Fitting a nanobody to a Nitrosomonas sensory rhodopsin transducer

This site on the sensory rhodopsin transducer from Nitrosomonas posed a mixed chemical problem. Exposed strand backbone and hydrophobic side chains lay among charges of both signs, so a binder had to cover greasy surface while replacing the water it stripped from polar groups. All structures and binding changes here were predicted computationally, and none was confirmed by measurement.

The target sequence was: MQAIGKKKWVIPAGHIPLQTTGKEPDFLSQDRIAILNTGMSTVKLKLTVYHPDQEPIENYFFEIKGQRLRKIRINDLIDPFPVFLATDYALVIEAEHEVIIQFLRMNTGHKNVAIMGTMAYGTDG

The starting nanobody was: QVQLQESGGGLVQAGGSLRLSCAASGGSSRRLPMAWFRQAPGKAREFAAGINASGGITDYEDSVKGRFTISRDNAKNTMYLQMNSLKPEDTAVYYCAALKGRWIFISEDEEEYAYWGKGTQVTVSS

This is the structural model for those sequences.
Amino acid sequence: MQAIGKKKWVIPAGHIPLQTTGKEPDFLSQDRIAILNTGMSTVKLKLTVYHPDQEPIENYFFEIKGQRLRKIRINDLIDPFPVFLATDYALVIEAEHEVIIQFLRMNTGHKNVAIMGTMAYGTDG
Amino acid sequence: QVQLQESGGGLVQAGGSLRLSCAASGGSSRRLPMAWFRQAPGKAREFAAGINASGGITDYEDSVKGRFTISRDNAKNTMYLQMNSLKPEDTAVYYCAALKGRWIFISEDEEEYAYWGKGTQVTVSS
């Protein structure tokens, strides 16, 4: 089966606030990506994190088994870095073969919960 | 240099439990994803379970899922494998391994692991 999607993905508008009122893990303010590998083989991926005020932090690797999804809470990349709290970040994700990526944000730092979801920007170049 | 030392192996009857430990020393091993690999007699070494640097993300080989639990205590630089409902097929030398520093999660590919322990024997009798 041929894998569906793109090999390069961009999420330009990440942010994880300091303030949260929710219960771990489901109601803590968080950014997430969901990655779907429809291909038969394990895919290796490279993550680069862009920041407003410093050089990108690049060449972080992970993998996803064939015919699986993986949900990644970006908060889990804060300790240890490359992601910082209360600071804008962007992600570039490069995959060995095609995947599909969705971005989700939940903010519980106010008296109401706010949730947003979007597809990441898939590109050929 | 990161050095890894396994402990907790031994002989156990089928259905029993063991807890393996992997103590890490040298450098920043608490910041590396780590895994347990196992090598049964006459077989290739295979991935059993892995855990990312923070401990928030785990992965398991299908045959151990639900029976084994990987965890870590970064204050003690130690990774654990709780093995429950053990079967004779779980008999193997169990190796602790750590990925090179640019991996953020887990790899099942043993060639990505830079640091290895010497292994601890687990024997499950029927």

Numbering is sequential along each chain, with no antibody scheme. At the start, the binder's CDR3 loop ran along a target strand, making backbone hydrogen bonds to Phe61, while acidic binder residues paired with target Lys44 and Lys65. Each trial edited the best binder so far, the working design, and was compared with it.

In trial 1, after Phe105 to Leu in CDR3, the binder was predicted to bind more loosely. The ring had rested against target Phe62 and Ile72. A smaller side chain may have covered them less well, but the variant could not be placed reliably, and the edit was dropped.

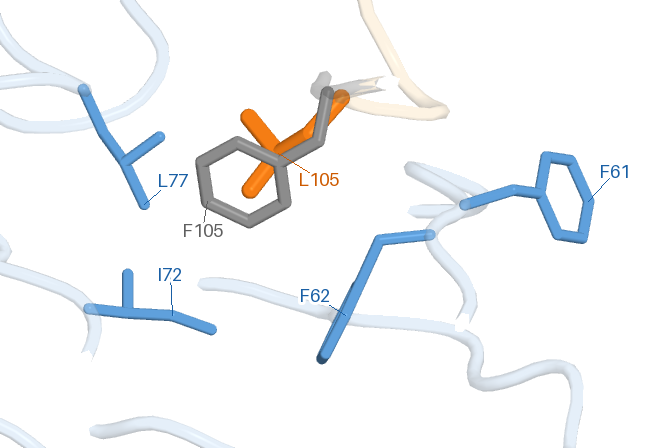
Phe105 to Leu overlaid on the earlier pose near target Phe62 and Ile72, with the old side chain gray, the new one orange and target residues blue. Each close-up shows one of several predicted models, with close polar atoms joined by dashes; a bond that most other predictions lack is treated as absent in the text.

Trial 2 combined Ile57 to Asp in CDR2 with Glu108 to Leu and Glu111 to Lys in CDR3, and predicted binding improved. Leu108 kept the backbone hydrogen bond to target Glu63 and traded a salt bridge with Lys65 for packing against it, plausibly along the lysine's hydrocarbon stem. Ile57 had grazed target Arg70, while neither Asp57 nor Lys111 made a lasting contact. No edit was isolated, and all three entered the working design.

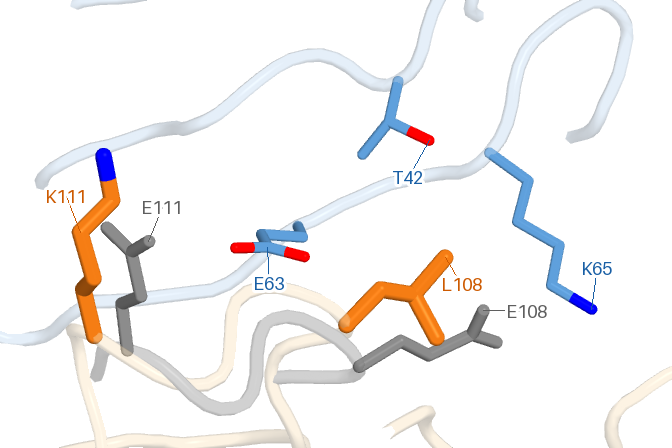
Glu108 to Leu and Glu111 to Lys, with target Thr42, Glu63 and Lys65.

In trial 3, Gly101 to Arg, Arg102 to Gly and Phe105 to Leu made the modelled binder less sticky. Arg101 gained a salt bridge to target Asp79. Gly102 gave up arginine's contacts with target Ile57, Glu58 and Tyr60, but kept the backbone bond to Phe61 and added one to Asp79. Position 105, which by now leaned only on target Arg70, also reached Phe62 and Ile72 as leucine. These mixed changes did not clearly explain the loss, and the set was discarded.

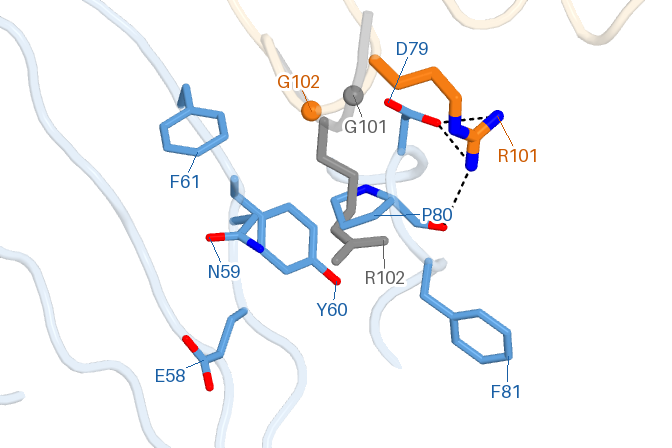
Gly101 to Arg and Arg102 to Gly, with target Tyr60, Phe61 and Asp79.

With Asp59 to Gly, Arg102 to Met, Asp109 to Ser and Glu112 to Asp in trial 4, the binder appeared to bind far less tightly in the model. The original acids had paired with target Lys65 and Lys44. No dependable complex emerged, so weakened charge pairing was only a plausible cause. Nothing was kept.

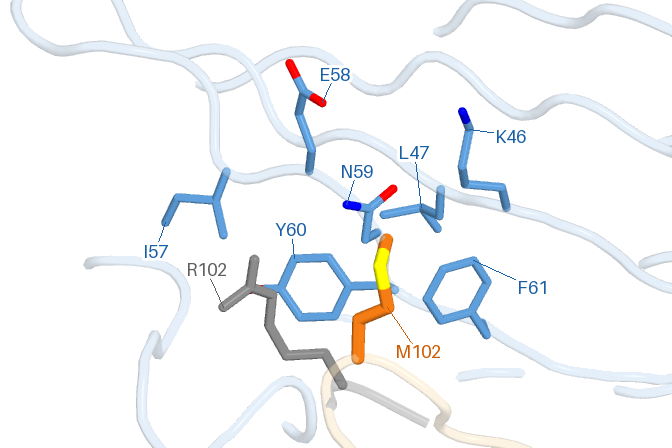
Arg102 to Met overlaid on the earlier pose, near target Ile57, Glu58 and Tyr60.

Trial 5 made Ser54 to Asn, Gly101 to Arg and Ile106 to Pro, and predicted affinity stayed about level. Asn54 in CDR2 brushed target Asp76, Arg101 found no regular partner, and proline skimmed target Glu63 as isoleucine had. Binder Arg102 shifted some packing from target Ile57 to Asn59. The working design stood.

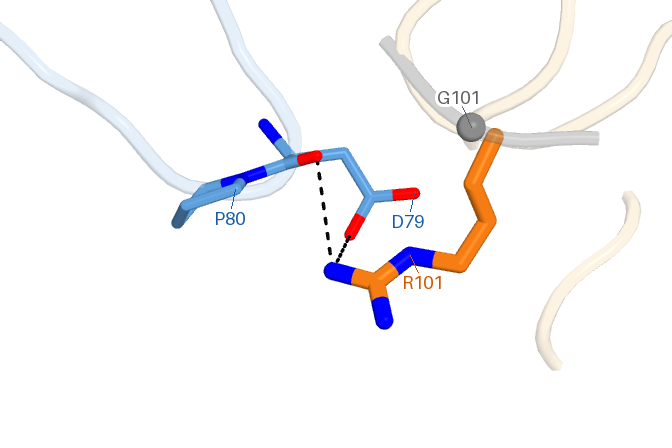
Gly101 to Arg, with target Asp79 and Pro80.

Swapping in Arg30 to Asp, Arg102 to Tyr, Phe105 to Ile and Glu112 to Tyr in trial 6 left a much weaker predicted binder, which was set aside. Arg30 in CDR1 had paired with target Asp79, and Glu112 with target Lys44. The edits removed both pairings and may have set acid against acid, although the new geometry was uncertain.

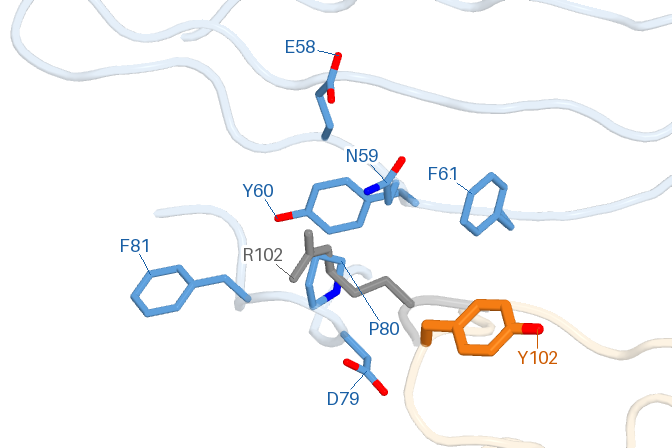
Arg102 to Tyr, with target Tyr60, Phe61 and Asp79.

In trial 7, after Leu32 to Lys, Gly101 to Arg, Arg102 to Gly and Ile106 to Pro, the binder was expected to bind more tightly. Lys32 in CDR1 came just within reach of target Asp79, Arg101 settled against Pro80, and binder Trp103 gained packing on target Lys44. Gly102 again bonded through its backbone to target Phe61 and Asp79.

All four edits were carried forward. Since the same arginine and glycine had lost in trial 3, context evidently mattered. Proline may have steadied the loop, or lysine may have suited the nearby acid, but this variant also differed in retaining Phe105.

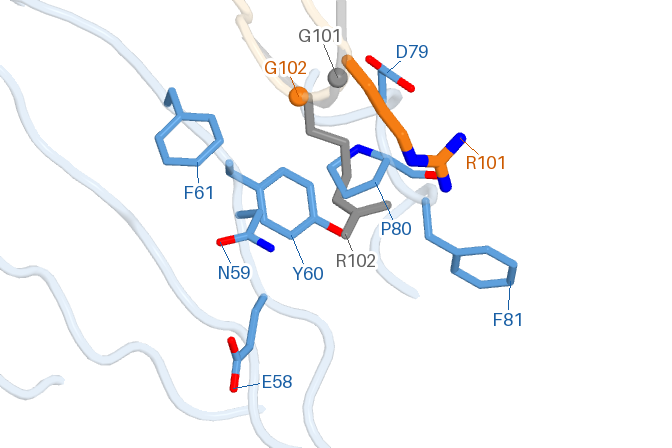
Gly101 to Arg and Arg102 to Gly, with target Phe61, Asp79 and Pro80.

Trial 8 introduced Asp59 to Gln, Gly102 to Tyr, Trp103 to Val and Ser107 to Asn, and computed binding was far worse. Trp103 had spread across target Lys44, Phe61, Phe62 and Glu63, a surface valine could hardly span. Asp59's salt bridge to target Lys65 and Ser107's hydrogen bond to Glu63 were also at stake. The variant had no clear placement and was dropped.

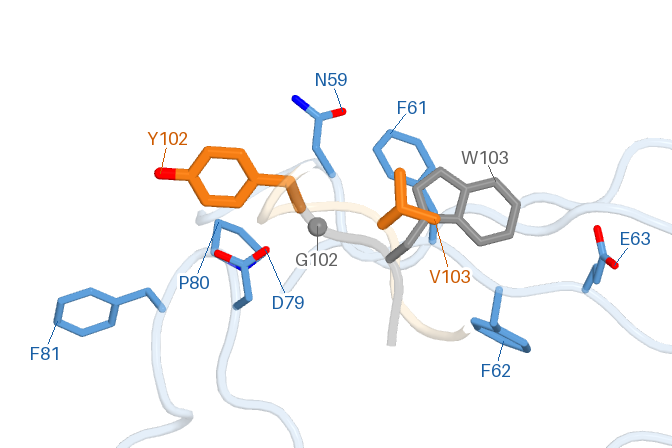
Gly102 to Tyr and Trp103 to Val overlaid on the earlier pose, near target Phe61, Phe62 and Asp79.

In trial 9, Arg101 to Gln, Pro106 to Ile, Ser107 to Ala and Asp109 to Tyr rendered the binder far less sticky in the prediction. Alanine lacked the hydroxyl for bonding to target Glu63, and tyrosine lacked the charge for pairing with Lys44. Either could have mattered, but there was no trustworthy structure to check. These edits went no further.

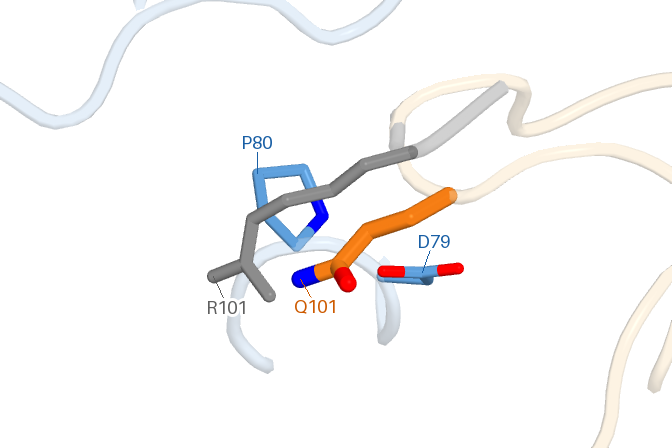
Arg101 to Gln, with target Asp79 and Pro80.

With Arg31 to Lys, Asp59 to Glu, Arg101 to Tyr and Ser107 to Gly in trial 10, modelled binding was much looser. The first two edits preserved charge but altered reach, near target Asp79 and Lys65 respectively. The others replaced side chains that had met target Pro80 and Glu63. The new arrangement was unresolved, and the working design stayed.

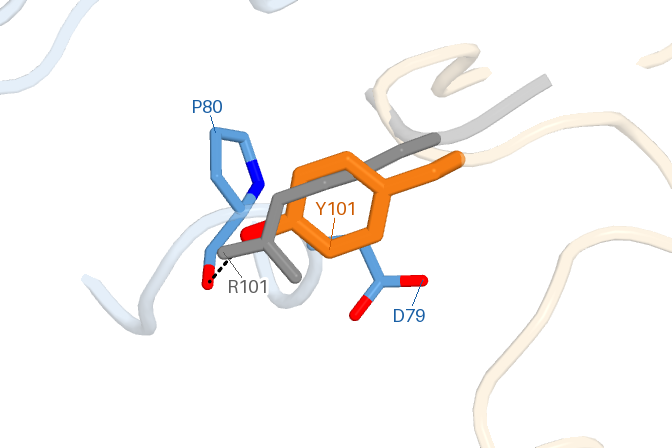
Arg101 to Tyr, with target Asp79 and Pro80.

Trial 11 changed only Phe105 to Asp, and predicted affinity decreased. Aspartate still lay against target Arg70 and now formed a salt bridge with it, while binder Arg101 gained one with target Asp79. Those pairings probably failed to repay the loss of hydrophobic surface and the cost of pulling water off a carboxylate. Phenylalanine stayed.

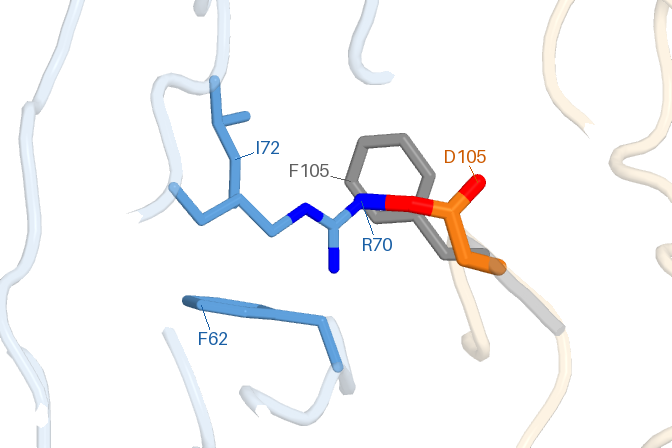
Phe105 to Asp, with target Phe62, Arg70 and Ile72.

Changing Trp103 to Leu alone in trial 12 left a far weaker predicted binder, with no credible docked position. This isolated the tryptophan's importance. Its broad, flat ring had covered target Lys44 and Phe61 through Glu63, and a smaller hydrophobic group apparently could not substitute. The edit was rejected.

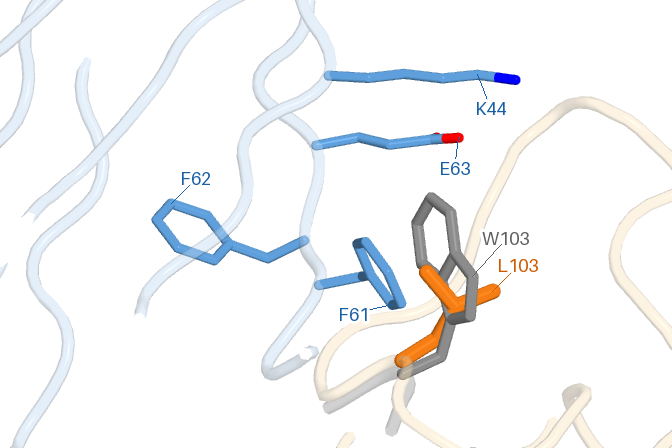
Trp103 to Leu, with target Lys44, Phe61, Phe62 and Glu63.

In trial 13, after Gly102 to Phe, Phe105 to Tyr, Ser107 to Asp and Leu108 to Asn, the binder was predicted to bind far more loosely. A ring at 102 might have disturbed the backbone's approach to target Phe61 and Asp79, and Asp107 might have repelled target Glu63. With the complex poorly defined, both remained guesses. The set was dropped.

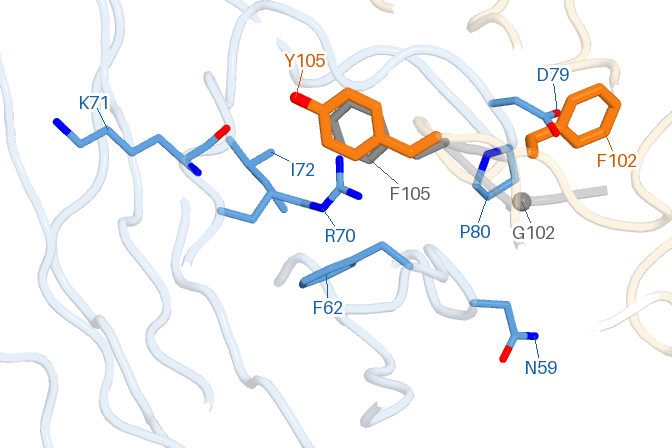
Gly102 to Phe and Phe105 to Tyr overlaid on the earlier pose, near target Phe62, Arg70 and Asp79.

Trial 14 tested Asp59 to Ser, Trp103 to Tyr and Lys111 to Pro, and computed binding fell far below the working design's. The edits removed the acid facing target Lys65, shrank the ring beside Phe61 and constrained the backbone at a position with no regular contact. No reliable model distinguished these effects, and none of the edits survived.

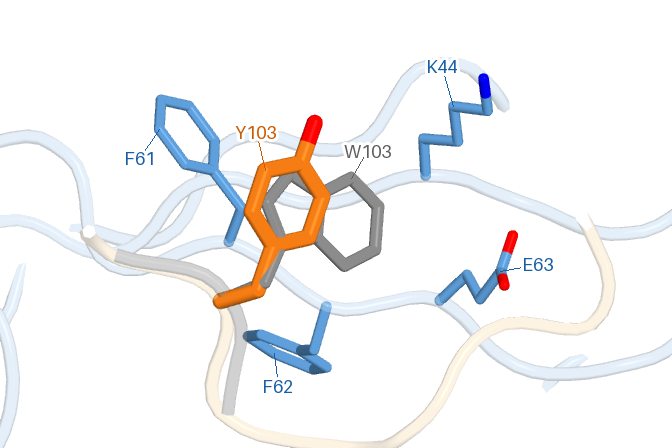
Trp103 to Tyr, with target Lys44, Phe61, Phe62 and Glu63.

In trial 15, Phe105 to Leu alone made the modelled binder stickier, and it joined the working design. Phenylalanine had leaned on target Arg70, whereas leucine nestled against Phe62 and Ile72 as well. Binder Asp57 also gained a salt bridge to Arg70. The same edit had lost in trial 1, when phenylalanine already reached Phe62 and Ile72, so the intervening edits had probably changed which shape fitted.

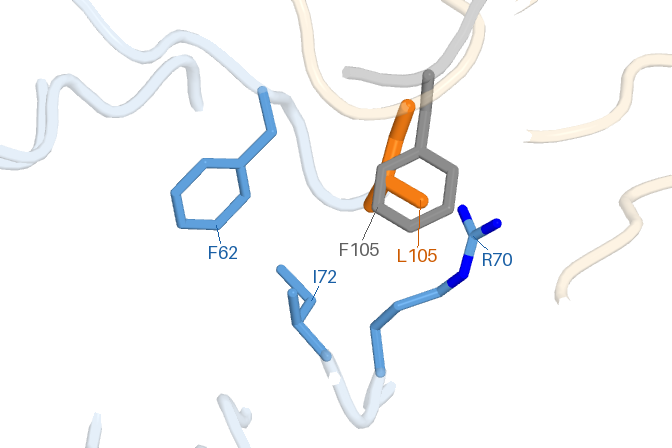
Phe105 to Leu, with target Phe62, Arg70 and Ile72.

With Ser54 to Asn, Asp57 to Tyr, Ile104 to Tyr and Ser107 to Arg in trial 16, predicted binding was far less tight. Ile104 had sat among target Tyr60, Phe62, Ile72 and Leu77, where tyrosine may have been too bulky or polar. The acid paired with target Arg70 and the serine bonded to Glu63 were gone too. The variant could not be positioned with confidence and was discarded.

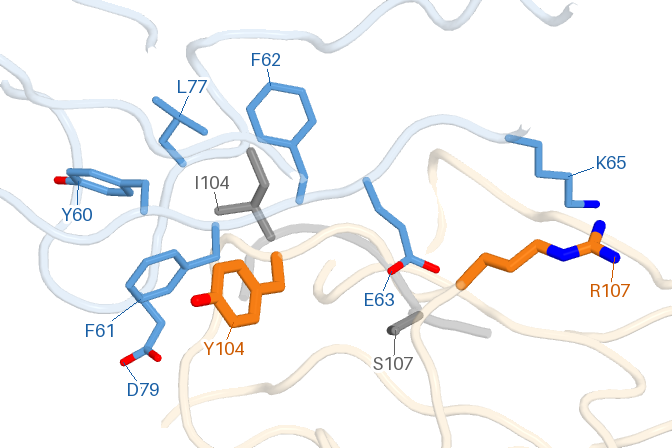
Ile104 to Tyr and Ser107 to Arg overlaid on the earlier pose, near target Phe62, Glu63 and Leu77.

Trial 17 made Ser54 to Asn by itself, and expected affinity stayed roughly put. Serine was by then hydrogen bonding to Asp76 in a target helix, and asparagine did the same job. Serine was retained.

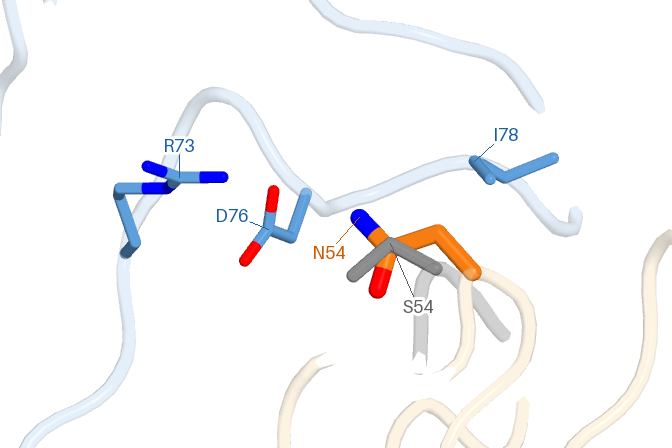
Ser54 to Asn, with target Arg73, Asp76 and Ile78.

Swapping in Ser29 to Phe, Pro33 to Val, Ser54 to Asn and Leu99 to Ala in trial 18 gave a stronger predicted binder, and all four were kept. Asn54 held the bond to target Asp76 and added packing against Ile78, while binder Asp59 lost its bridge to target Lys65. The other edited positions, in CDR1 and CDR3, made no persistent contact before or after. Since Asn54 alone had been neutral, they may have helped indirectly by reshaping the loops.

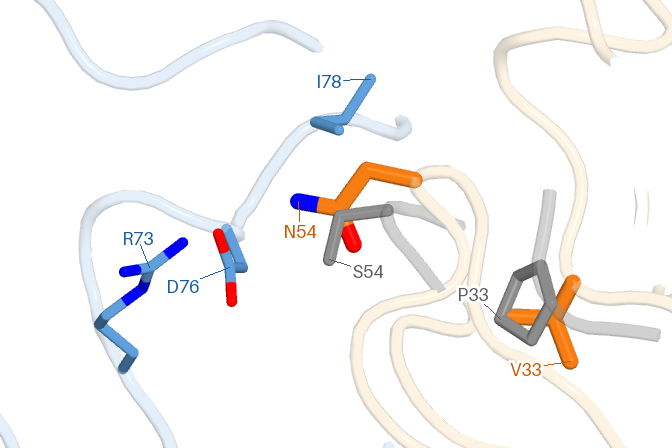
Ser54 to Asn and Pro33 to Val, with target Arg73, Asp76 and Ile78.

That design was the best overall, with a confidently modelled interface and far better predicted binding than the start. Its sequence was: QVQLQESGGGLVQAGGSLRLSCAASGGSFRRKVMAWFRQAPGKAREFAAGINANGGDTDYEDSVKGRFTISRDNAKNTMYLQMNSLKPEDTAVYYCAAAKRGWILPSLDEKEYAYWGKGTQVTVSS

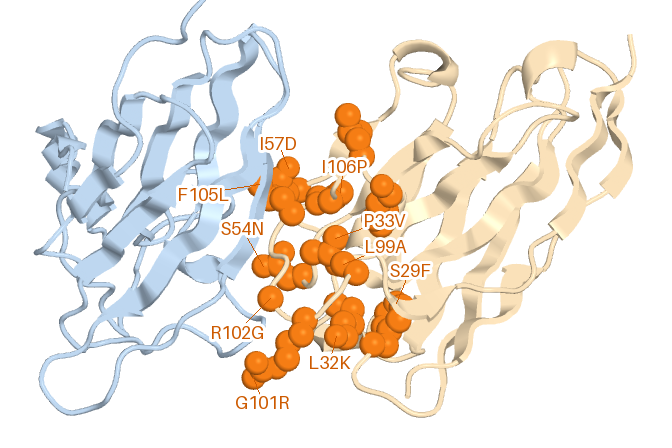
The final complex, with the target pale blue, the binder pale orange and side chains that differ from the start as orange spheres.

The predictions favored a CDR3 whose backbone bonded to target Phe61 and Glu63, carrying a broad tryptophan at 103 and a branched hydrophobic isoleucine at 104. Leucine at 105 suited target Phe62, Arg70 and Ile72, but only in the later background, which included Lys32, Gly102 and Pro106. A small hydroxyl at 107 met target Glu63, and leucine at 108 lay against Lys65.

Around that core, the favored binder matched the target's charges. Its Arg31 and Lys32 paired with target Asp79, its Asp57 and Asp59 with target Arg70, and its Asp109 and Glu112 with target Lys44, while a small polar residue at 54 bonded to target Asp76. The clearest things to avoid were shrinking Trp103 to leucine and putting aspartate at 105, even for a salt bridge. Aromatics at 102 or 104 and replacements of Asp59, Ser107, Asp109 or Glu112 were also disfavored, though only ever in company with other edits.